# Fitting a minibinder to a MazG-like protein from Streptomyces

How does a small protein grip a helix whose greasy patches lie among charges? The site on this MazG-like family protein from Streptomyces mixes leucines with glutamates, lysine and glutamines, then runs into a polar loop. A binder must cover hydrocarbon without stranding polar groups away from water.

The target sequence is: MTLTTPDSWPVIARLVAWLDANNGRTPQEITLRLLKLSEETGEVAQAWIGTLGQNPRKGTTHTREDVVDELCDVIVTAMVAMTSITDTPGDAFARKLAQIAELRLGNTDPAAEFAATATP

The starting design, a helical minibinder of 84 residues, is: SLSPEAAFFEFVLEEDDPRLQRQLARIARRGYEVAKQLAERSDDPGAEDRVETLEYLLERIEEAAENNDFEAFRKYFRLFLRNL

Structure prediction before any mutation:
Amino acid sequence: MTLTTPDSWPVIARLVAWLDANNGRTPQEITLRLLKLSEETGEVAQAWIGTLGQNPRKGTTHTREDVVDELCDVIVTAMVAMTSITDTPGDAFARKLAQIAELRLGNTDPAAEFAATATP
Amino acid sequence: SLSPEAAFFEFVLEEDDPRLQRQLARIARRGYEVAKQLAERSDDPGAEDRVETLEYLLERIEEAAENNDFEAFRKYFRLFLRNL
């Protein structure tokens, strides 16, 4: 989630401008941009299953790099959809990330977390 | 019961829109491909029968989308969801 740079949003804005120039930004077009998420998550699943392969004799059809590439497509698709819906997608994402971090990390002692992963 | 994602597809299905149908058809194809991958890893003979059913329905979905046959598309897409 935090693997992209803060500057990714200007590139996404250019992509959305290109999409808008070609397709408009009607509610129908935004619906299409949201539906694409379902397609992309299916591609992640397909790629991950493909890395598991059967063997010893059959091998695999996908690599972990393929899975990462499909996850990148999911991230870009979500950012495009956000930019299609709000004028401040970067602020929205940063606020949400800070909220999640506070909820999950601000309330947890790192030493207690290591202990919690050790089961009797 | 109907998952939130399936409910979204049902909402979209009510639109007579070729672009929405083609996007739903791509989603169905991904679902079929995953089901096929899983069947290849499974010892359950019912998995192969399900894949055959999904393949038939997917072909009908893609044909309906190509022909802009919105009623046929809704019929086969709903059947596809029930078998997925």
């Amino acid at each position: 989630m935090t693997l992209t740079t803060p500057d990714s949003w200007p590139v996404i804005a250019r992509l959305v401008a290109w999409l808008d120039a070609n397709n408009g930004r009607t509610p129908q077009e935004i619906t299409l941009r949201l539906l694409k998420l379902s397609e992309e998550t299916g591609e992640v699943a397909q790629a991950w299953i493909g890395t598991l392969g059967q063997n010893p004799r059959k091998g695999t059809t996908h690599t972990r790099e393929d899975v990462v590439d499909e996850l990148c497509d999911v991230i870009v698709t979500a950012m495009v959809a956000m930019t299609s819906i709000t004028d401040t997608p970067g602020d929205a994402f940063a606020r949400k990330l800070a909220q999640i971090a506070e909820l999950r990390l601000g309330n947890t002692d790192p030493a207690a977390e290591f202990a919690a992963t050790a089961t009797p | 019961s109907l998952s939130p994602e399936a409910a979204f597809f049902e909402f979209v299905l009510e639109e007579d829109d070729p672009r929405l149908q083609r996007q739903l058809a791509r989603i169905a194809r991904r679902g079929y491909e995953v089901a096929k991958q899983l069947a290849e890893r499974s010892d359950d003979p019912g998995a192969e029968d399900r894949v055959e059913t999904l393949e038939y329905l997917l072909e009908r979905i893609e044909e309906a989308a190509e022909n802009n046959d919105f009623e046929a598309f809704r019929k086969y897409f709903r059947l596809f969801l029930r078998n997925l």

At the outset, the binder's first helix lays Phe8, Phe9 and Val12 against target Leu35. Its second helix follows the site from target Gln28 to the loop around Gln54. All structures and shifts in binding described here come from computation, with nothing measured at the bench. Each step makes its changes in the best binder so far, the current lead.

## Glu5Arg + Gln37His

What happens if Glu5Arg reverses a charge in the first helix while Gln37His puts a ring in the second? The variant is predicted to bind far worse, so the starting design stays.

Binder Glu5 normally hydrogen-bonds to target Ser38, and binder Gln37 to the backbone of target Gln46. Both bonds may be disrupted, but the variant cannot be placed reliably, leaving its contacts unknown.

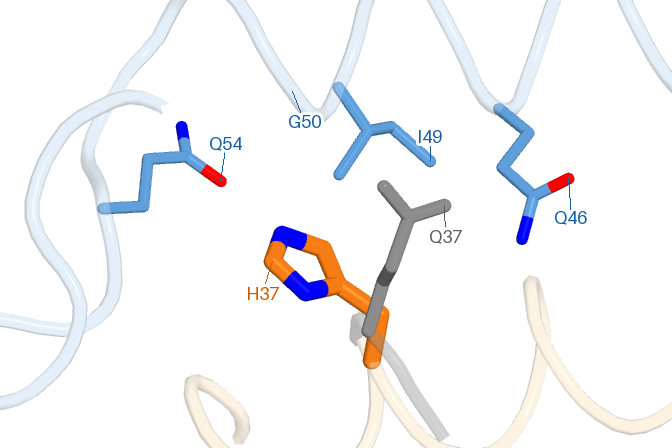
Gln37His, with the old side chain in gray, the new in orange, and target Gln46, Ile49, Gly50 and Gln54 in blue. The close-ups each come from a single predicted structure, whose polar contacts are dashed; the text counts only contacts that most of the models share.

## Leu20Tyr + Arg41Met

How do Leu20Tyr and Arg41Met, at opposite ends of the second helix, fare? This design is predicted to bind better and becomes the current lead.

Tyrosine covers target Gln28, Thr31 and Leu32 as leucine does, and its hydroxyl-bearing ring may better suit that partly polar patch. Methionine gives up arginine's contact with target Leu52 and bond to the Gly53 backbone, lying against Gln54 and Asn55. Nearby, binder Glu40 gains a hydrogen bond to target Asn55 and a salt bridge to Lys58, while binder Asp17 lets go of target Gln28. Either change could be responsible.

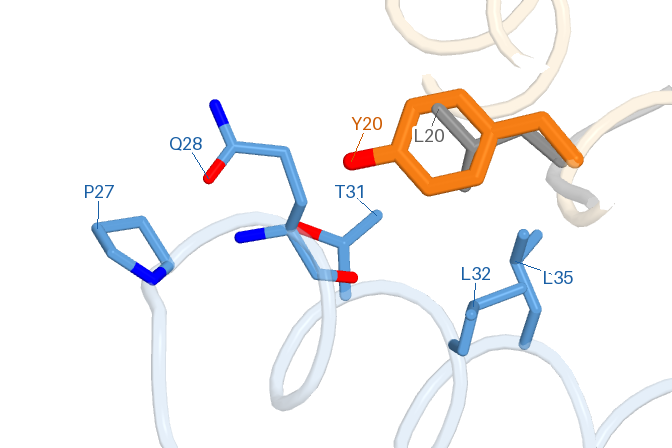
Leu20Tyr beside target Gln28, Thr31 and Leu32.

## Phe8Ile + Gln23Ser

What comes of shrinking two side chains through Phe8Ile and Gln23Ser? The pair is predicted to bind worse and is dropped.

Isoleucine keeps the ring's contacts with target Leu34 and Leu35 but misses Thr31. Serine only grazes target Leu32 and Leu35 and loses glutamine's hydrogen bond to Glu39. Lost reach at either position is a plausible cause.

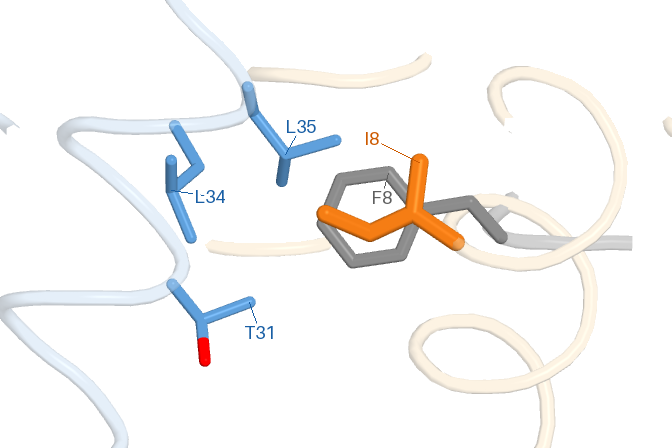
Phe8Ile with target Thr31, Leu34 and Leu35.

## Arg30Val + Tyr56Phe

And Arg30Val, midway along the second helix, with Tyr56Phe in the third? Both join the current lead, as the result is predicted to bind better.

Arginine spreads across target Glu39, Gly42 and Glu43, whereas valine touches just the latter two. Glycine leaves the target's backbone exposed, and a compact side chain may fit there well enough to outweigh losing a positive charge near acids. Binder position 56 has no lasting target contact either way, though an indirect contribution remains possible.

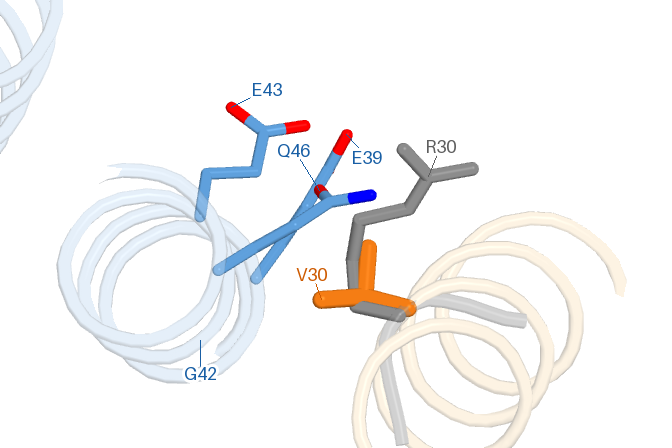
Arg30Val opposite target Glu39, Gly42, Glu43 and Gln46.

## Ala6Gln + Ala7Gln + Glu10Leu + Gln23Glu

Where do Ala6Gln, Ala7Gln and Glu10Leu in the first helix, together with Gln23Glu, take us? To a design predicted to bind better, which carries all four forward.

The first three make no persistent target contact before or after. Binder Glu23 stays on target Leu35 and adds Lys36, a complementary charge, but trades a hydrogen bond to Glu39 for possible repulsion. These mixed contacts do not clearly explain the gain.

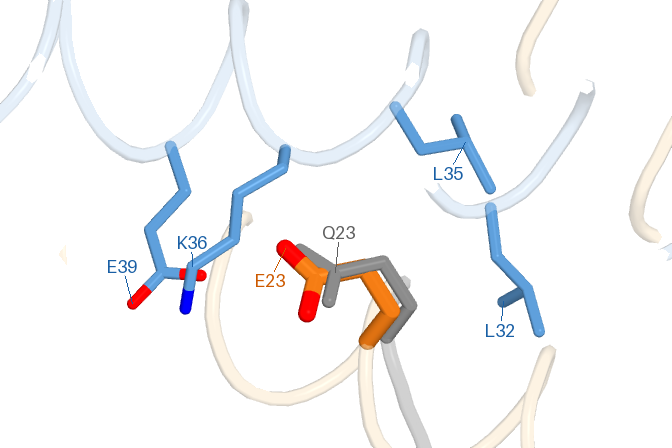
Gln23Glu among target Leu32, Leu35, Lys36 and Glu39.

## Phe9Trp + Glu23Met

Does it matter if Phe9Trp enlarges a ring and Glu23Met removes that acid? Predicted binding is about the same, and the current lead stands.

Tryptophan adds a hydrogen bond to target Ser38 but loses phenylalanine's contact with Leu35. Methionine still rests on target Leu35 and Lys36, without the like charge beside Glu39. Gains and losses may cancel, or both may be small.

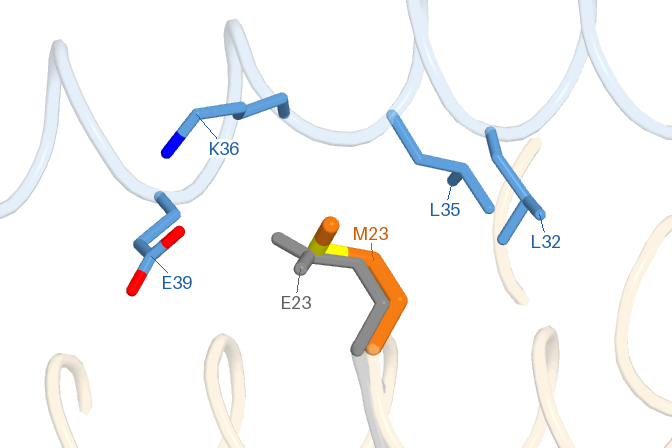
Glu23Met near target Leu35, Lys36 and Glu39.

## Leu24Phe + Glu33Gln

What about Leu24Phe and Glu33Gln, both in the second helix? The variant is predicted to bind about equally well, and neither is kept.

Phenylalanine turns a glancing touch on target Leu35 into real packing, while glutamine skims target Gln46 just as glutamate does. However, binder Val12 shifts from target Leu35 to Thr31, binder Glu23 shifts from target Lys36 to Leu32, and binder Ile27 leaves target Ser38. Packing seems merely redistributed.

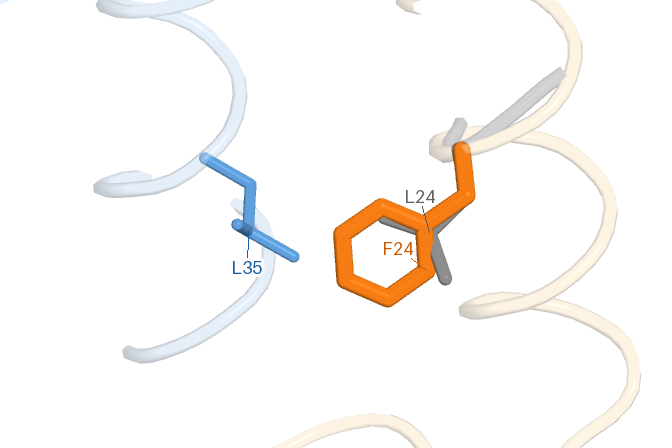
Leu24Phe next to target Leu35.

## Arg19Met + Arg26His + Glu40Tyr + Met41Leu

How does the second helix respond to Arg19Met, Arg26His, Glu40Tyr and Met41Leu? This less charged version is predicted to bind far worse and is set aside.

Binder Met19 keeps target Leu32 but forfeits the salt bridge to Glu29, and binder His26 hardly reaches target Glu39. Tyrosine lies along target Asn55 and Pro56 and bonds to Arg57, sacrificing glutamate's bonds to Asn55 and Lys58. Leucine retains only target Gln54. The lost charge pairs are likely suspects, though no change is isolated.

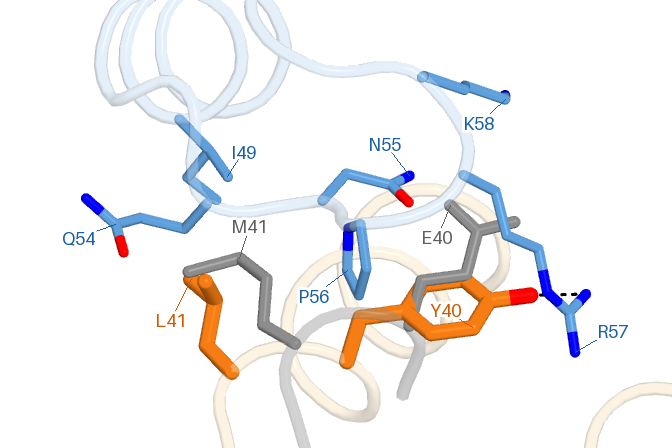
Glu40Tyr and Met41Leu with target Ile49 and Gln54 through Lys58.

## Glu33Phe + Gln37Asn

Suppose Glu33Phe adds a ring while Gln37Asn shortens an amide: what follows? The design is predicted to bind much worse, leaving the current lead in place.

Phenylalanine, like glutamate, only brushes target Gln46. Asparagine still touches target Ile49 but loses both packing and the backbone hydrogen bond at Gln46, suggesting that one carbon of reach matters. Binder Glu40 and Met41 also part from target Asn55.

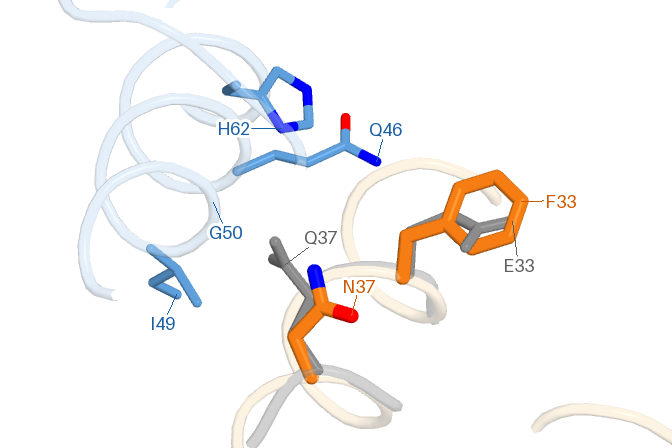
Gln37Asn and Glu33Phe near target Gln46, Ile49, Gly50 and His62.

## Glu23Trp + Gln37Trp

What do two large rings, Glu23Trp and Gln37Trp, bring? Predicted binding is far worse, and both are discarded.

They replace a glutamate beside target Leu35 and Lys36 and the glutamine bonded to target Gln46. No dependable arrangement of the complex emerges, so crowding and a lost hydrogen bond are only conjectures.

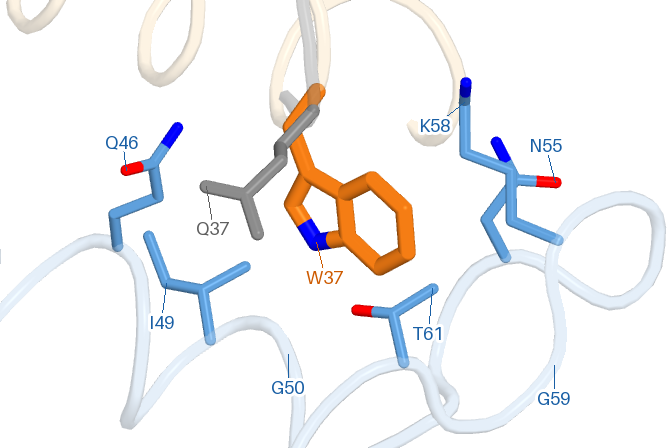
Gln37Trp with target Gln46, Ile49, Asn55 and Lys58.

## Gln21Ala + Glu33Lys + Glu52Arg

Which way does a more positive binder go, with Gln21Ala, Glu33Lys and Glu52Arg? It is predicted to bind better and takes over as the current lead.

Lysine settles against target Gln46, which glutamate scarcely touches in the preceding lead. Binder positions 21 and 52, in the second and third helices, have no regular target contact in either form. Lysine's long chain may help, as may added positive charge facing a helix with several acids.

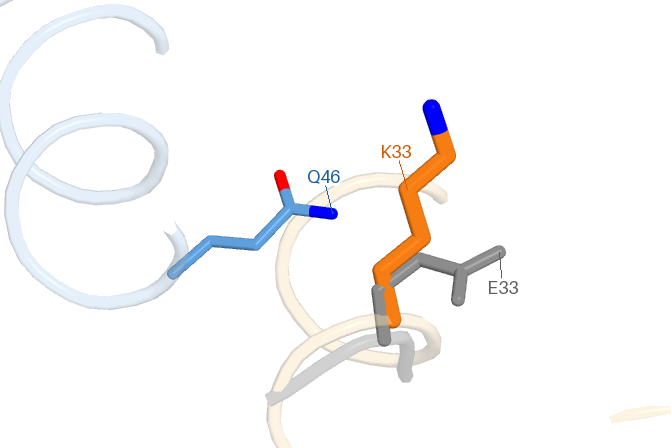
Glu33Lys beside target Gln46.

## Tyr20Trp + Glu23Gln + Leu24Phe + Val30Arg

What if Tyr20Trp and Leu24Phe add bulk while Glu23Gln and Val30Arg restore starting residues? The combination is predicted to bind far worse and goes no further.

The current lead's tyrosine covers target Gln28, Thr31 and Leu32, and its valine covers target Gly42 and Glu43. The variant's placement is too uncertain for comparison. Tryptophan is the only previously untried residue here, but the reversions could also account for the loss.

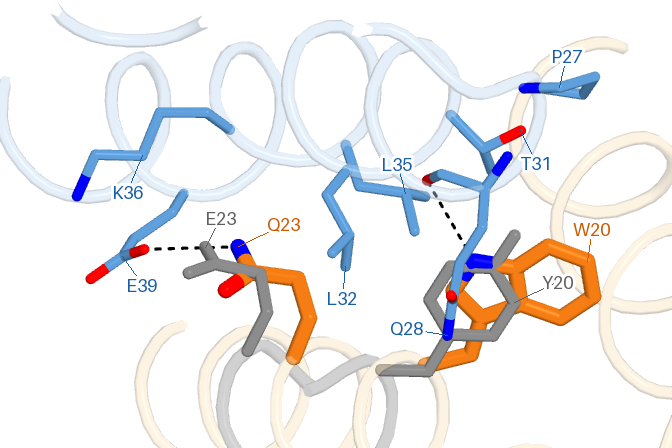
Tyr20Trp and Glu23Gln with target Gln28, Leu32, Leu35 and Lys36.

## Tyr20Leu + Val30Arg + Lys33Glu + Met41Arg

How does returning four positions to the start, through Tyr20Leu, Val30Arg, Lys33Glu and Met41Arg, play out? The current lead holds, since this variant is predicted to bind far worse.

Leucine misses target Gln28, and binder Arg41 and Glu40 lose their respective packing and hydrogen bond at target Asn55. Binder positions 30 and 33 keep their partners, and binder Glu23 even gains a salt bridge to target Lys36. An extra charge pair apparently cannot compensate for what is lost.

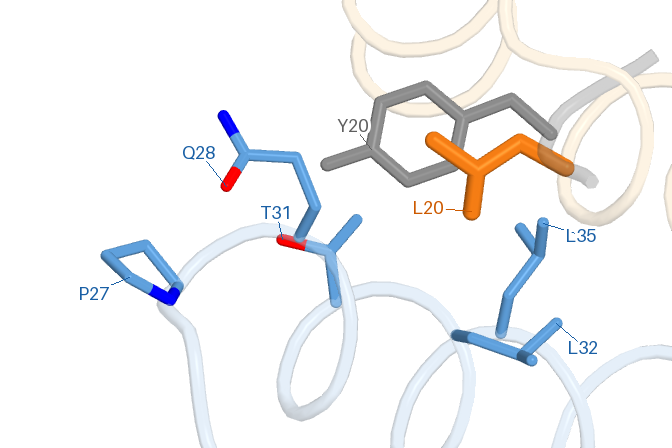
Tyr20Leu alongside target Gln28, Thr31 and Leu32.

## Val30Leu + Glu40Leu

What is the effect of two new leucines, Val30Leu and Glu40Leu? With them the binder is predicted to bind much worse, so neither stays.

Binder Leu30 touches target Glu39 and Glu43 but leaves Gly42. Binder Leu40 loses steady contact with the target, and cannot replace glutamate's bonds to Asn55 and Lys58. The current lead's salt bridge from binder Glu48 to target Arg57 also disappears, pointing to a looser hold on the loop.

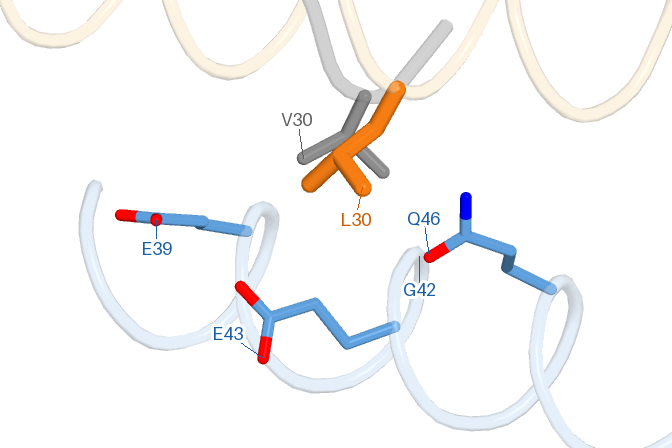
Val30Leu opposite target Glu39, Gly42, Glu43 and Gln46.

## Tyr20Leu + Glu23Gln + Val30Arg + Met41Arg

And if binder Lys33 stays while Tyr20Leu, Glu23Gln, Val30Arg and Met41Arg revert? This design is predicted to bind far worse and is not adopted.

Leucine keeps tyrosine's partners this time, binder Gln23 bonds to target Glu39, and binder Arg30 leaves target Gly42 and Glu43 for Glu39 and a bond to Gln46. Binder Arg41 misses target Asn55, and the binder's acids lose their bonds to target Asn55 and Arg57. Weakened loop contacts are common to both fourfold reversions and may explain them.

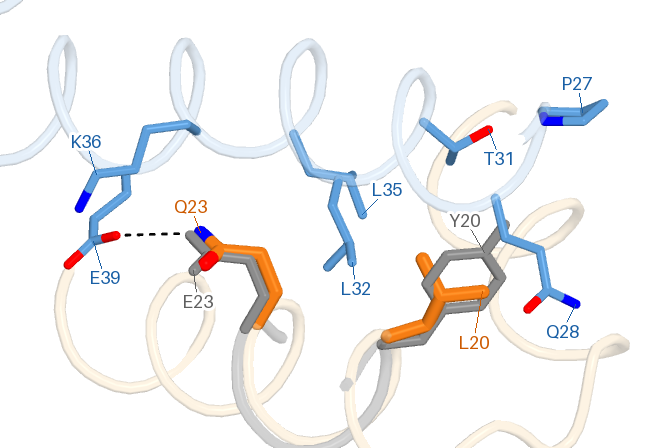
Tyr20Leu and Glu23Gln with target Gln28, Leu32, Leu35 and Glu39.

## Leu57Ala + Ala72Thr

What do Leu57Ala and Ala72Thr do in the binder's third and fourth helices? Predicted binding is essentially unchanged, and the current lead is retained.

Neither position consistently meets the target before or after, which fits the result, although it says little about the binder's own stability.

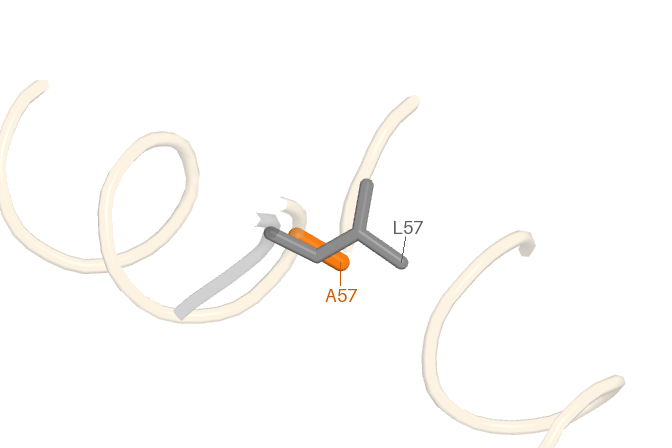
Leu57Ala, with no target residue near enough to draw.

## Tyr20Arg + Glu23Asp

How do a new positive charge, Tyr20Arg, and a shorter acid, Glu23Asp, perform together? The variant is predicted to bind far worse, and both changes are left behind.

Arginine removes the ring over target Gln28, Thr31 and Leu32, and aspartate may fall short of target Leu35 and Lys36. Without a trustworthy model of this complex, both ideas remain inferences.

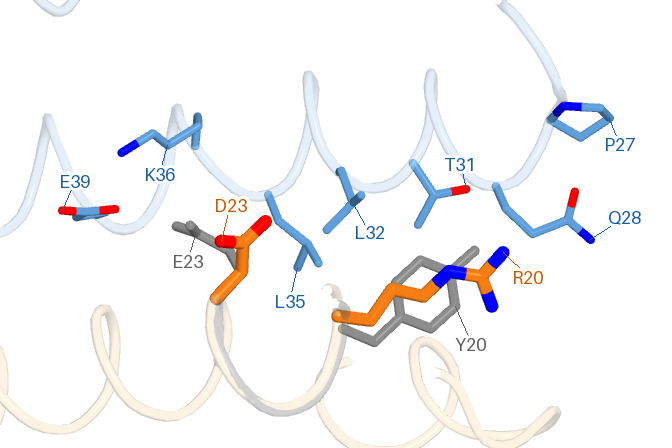
Tyr20Arg and Glu23Asp, overlaid on the earlier design's pose, with target Gln28, Leu32, Leu35 and Lys36.

## What this target asks of a binder

The best design overall emerges from the Gln21Ala + Glu33Lys + Glu52Arg step and is predicted to bind far better than the start, with a confidently modelled interface. It also carries Ala6Gln + Ala7Gln + Glu10Leu + Leu20Tyr + Gln23Glu + Arg30Val + Arg41Met + Tyr56Phe.

Its sequence is: SLSPEQQFFLFVLEEDDPRYARELARIARVGYKVAKQLAEMSDDPGAEDRVRTLEFLLERIEEAAENNDFEAFRKYFRLFLRNL

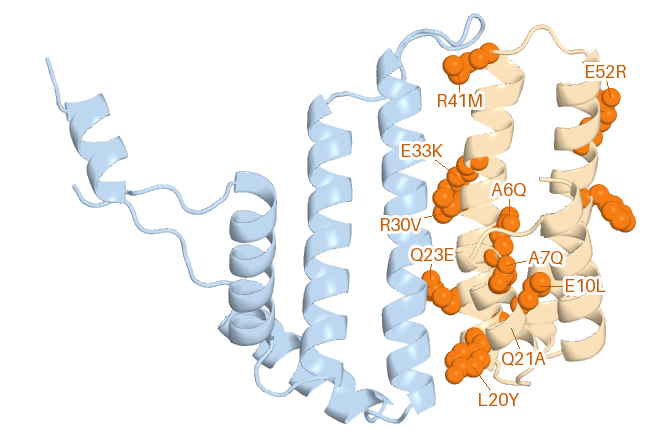
The whole final complex, with the target pale blue, the binder pale orange, and side chains that differ from the start as orange spheres.

So what do the predictions favor? Because changes always come in groups, each preference is inferred. Target Leu35 takes hydrophobic cover from binder Phe8, Phe9, Val12 and Ile27. Along the binder's second helix, the favored residues are tyrosine at 20, a long unbranched side chain such as glutamate or methionine at 23, compact valine at 30 over target Gly42, lysine at 33, and glutamine at 37 to reach the backbone of target Gln46.

Charge pairs accompany this packing: binder Arg19 and Arg26 meet target Glu29 and Glu39, while binder Glu40 and Glu48 meet target Lys58 and Arg57. Flexible binder Met41 joins Glu40 at target Asn55.

The predictions argue against shrinking binder positions 8 and 23 together, putting tryptophan or arginine at 20, enlarging the valine at 30, replacing Gln37, or exchanging the acid at 40 for a bulky neutral side chain.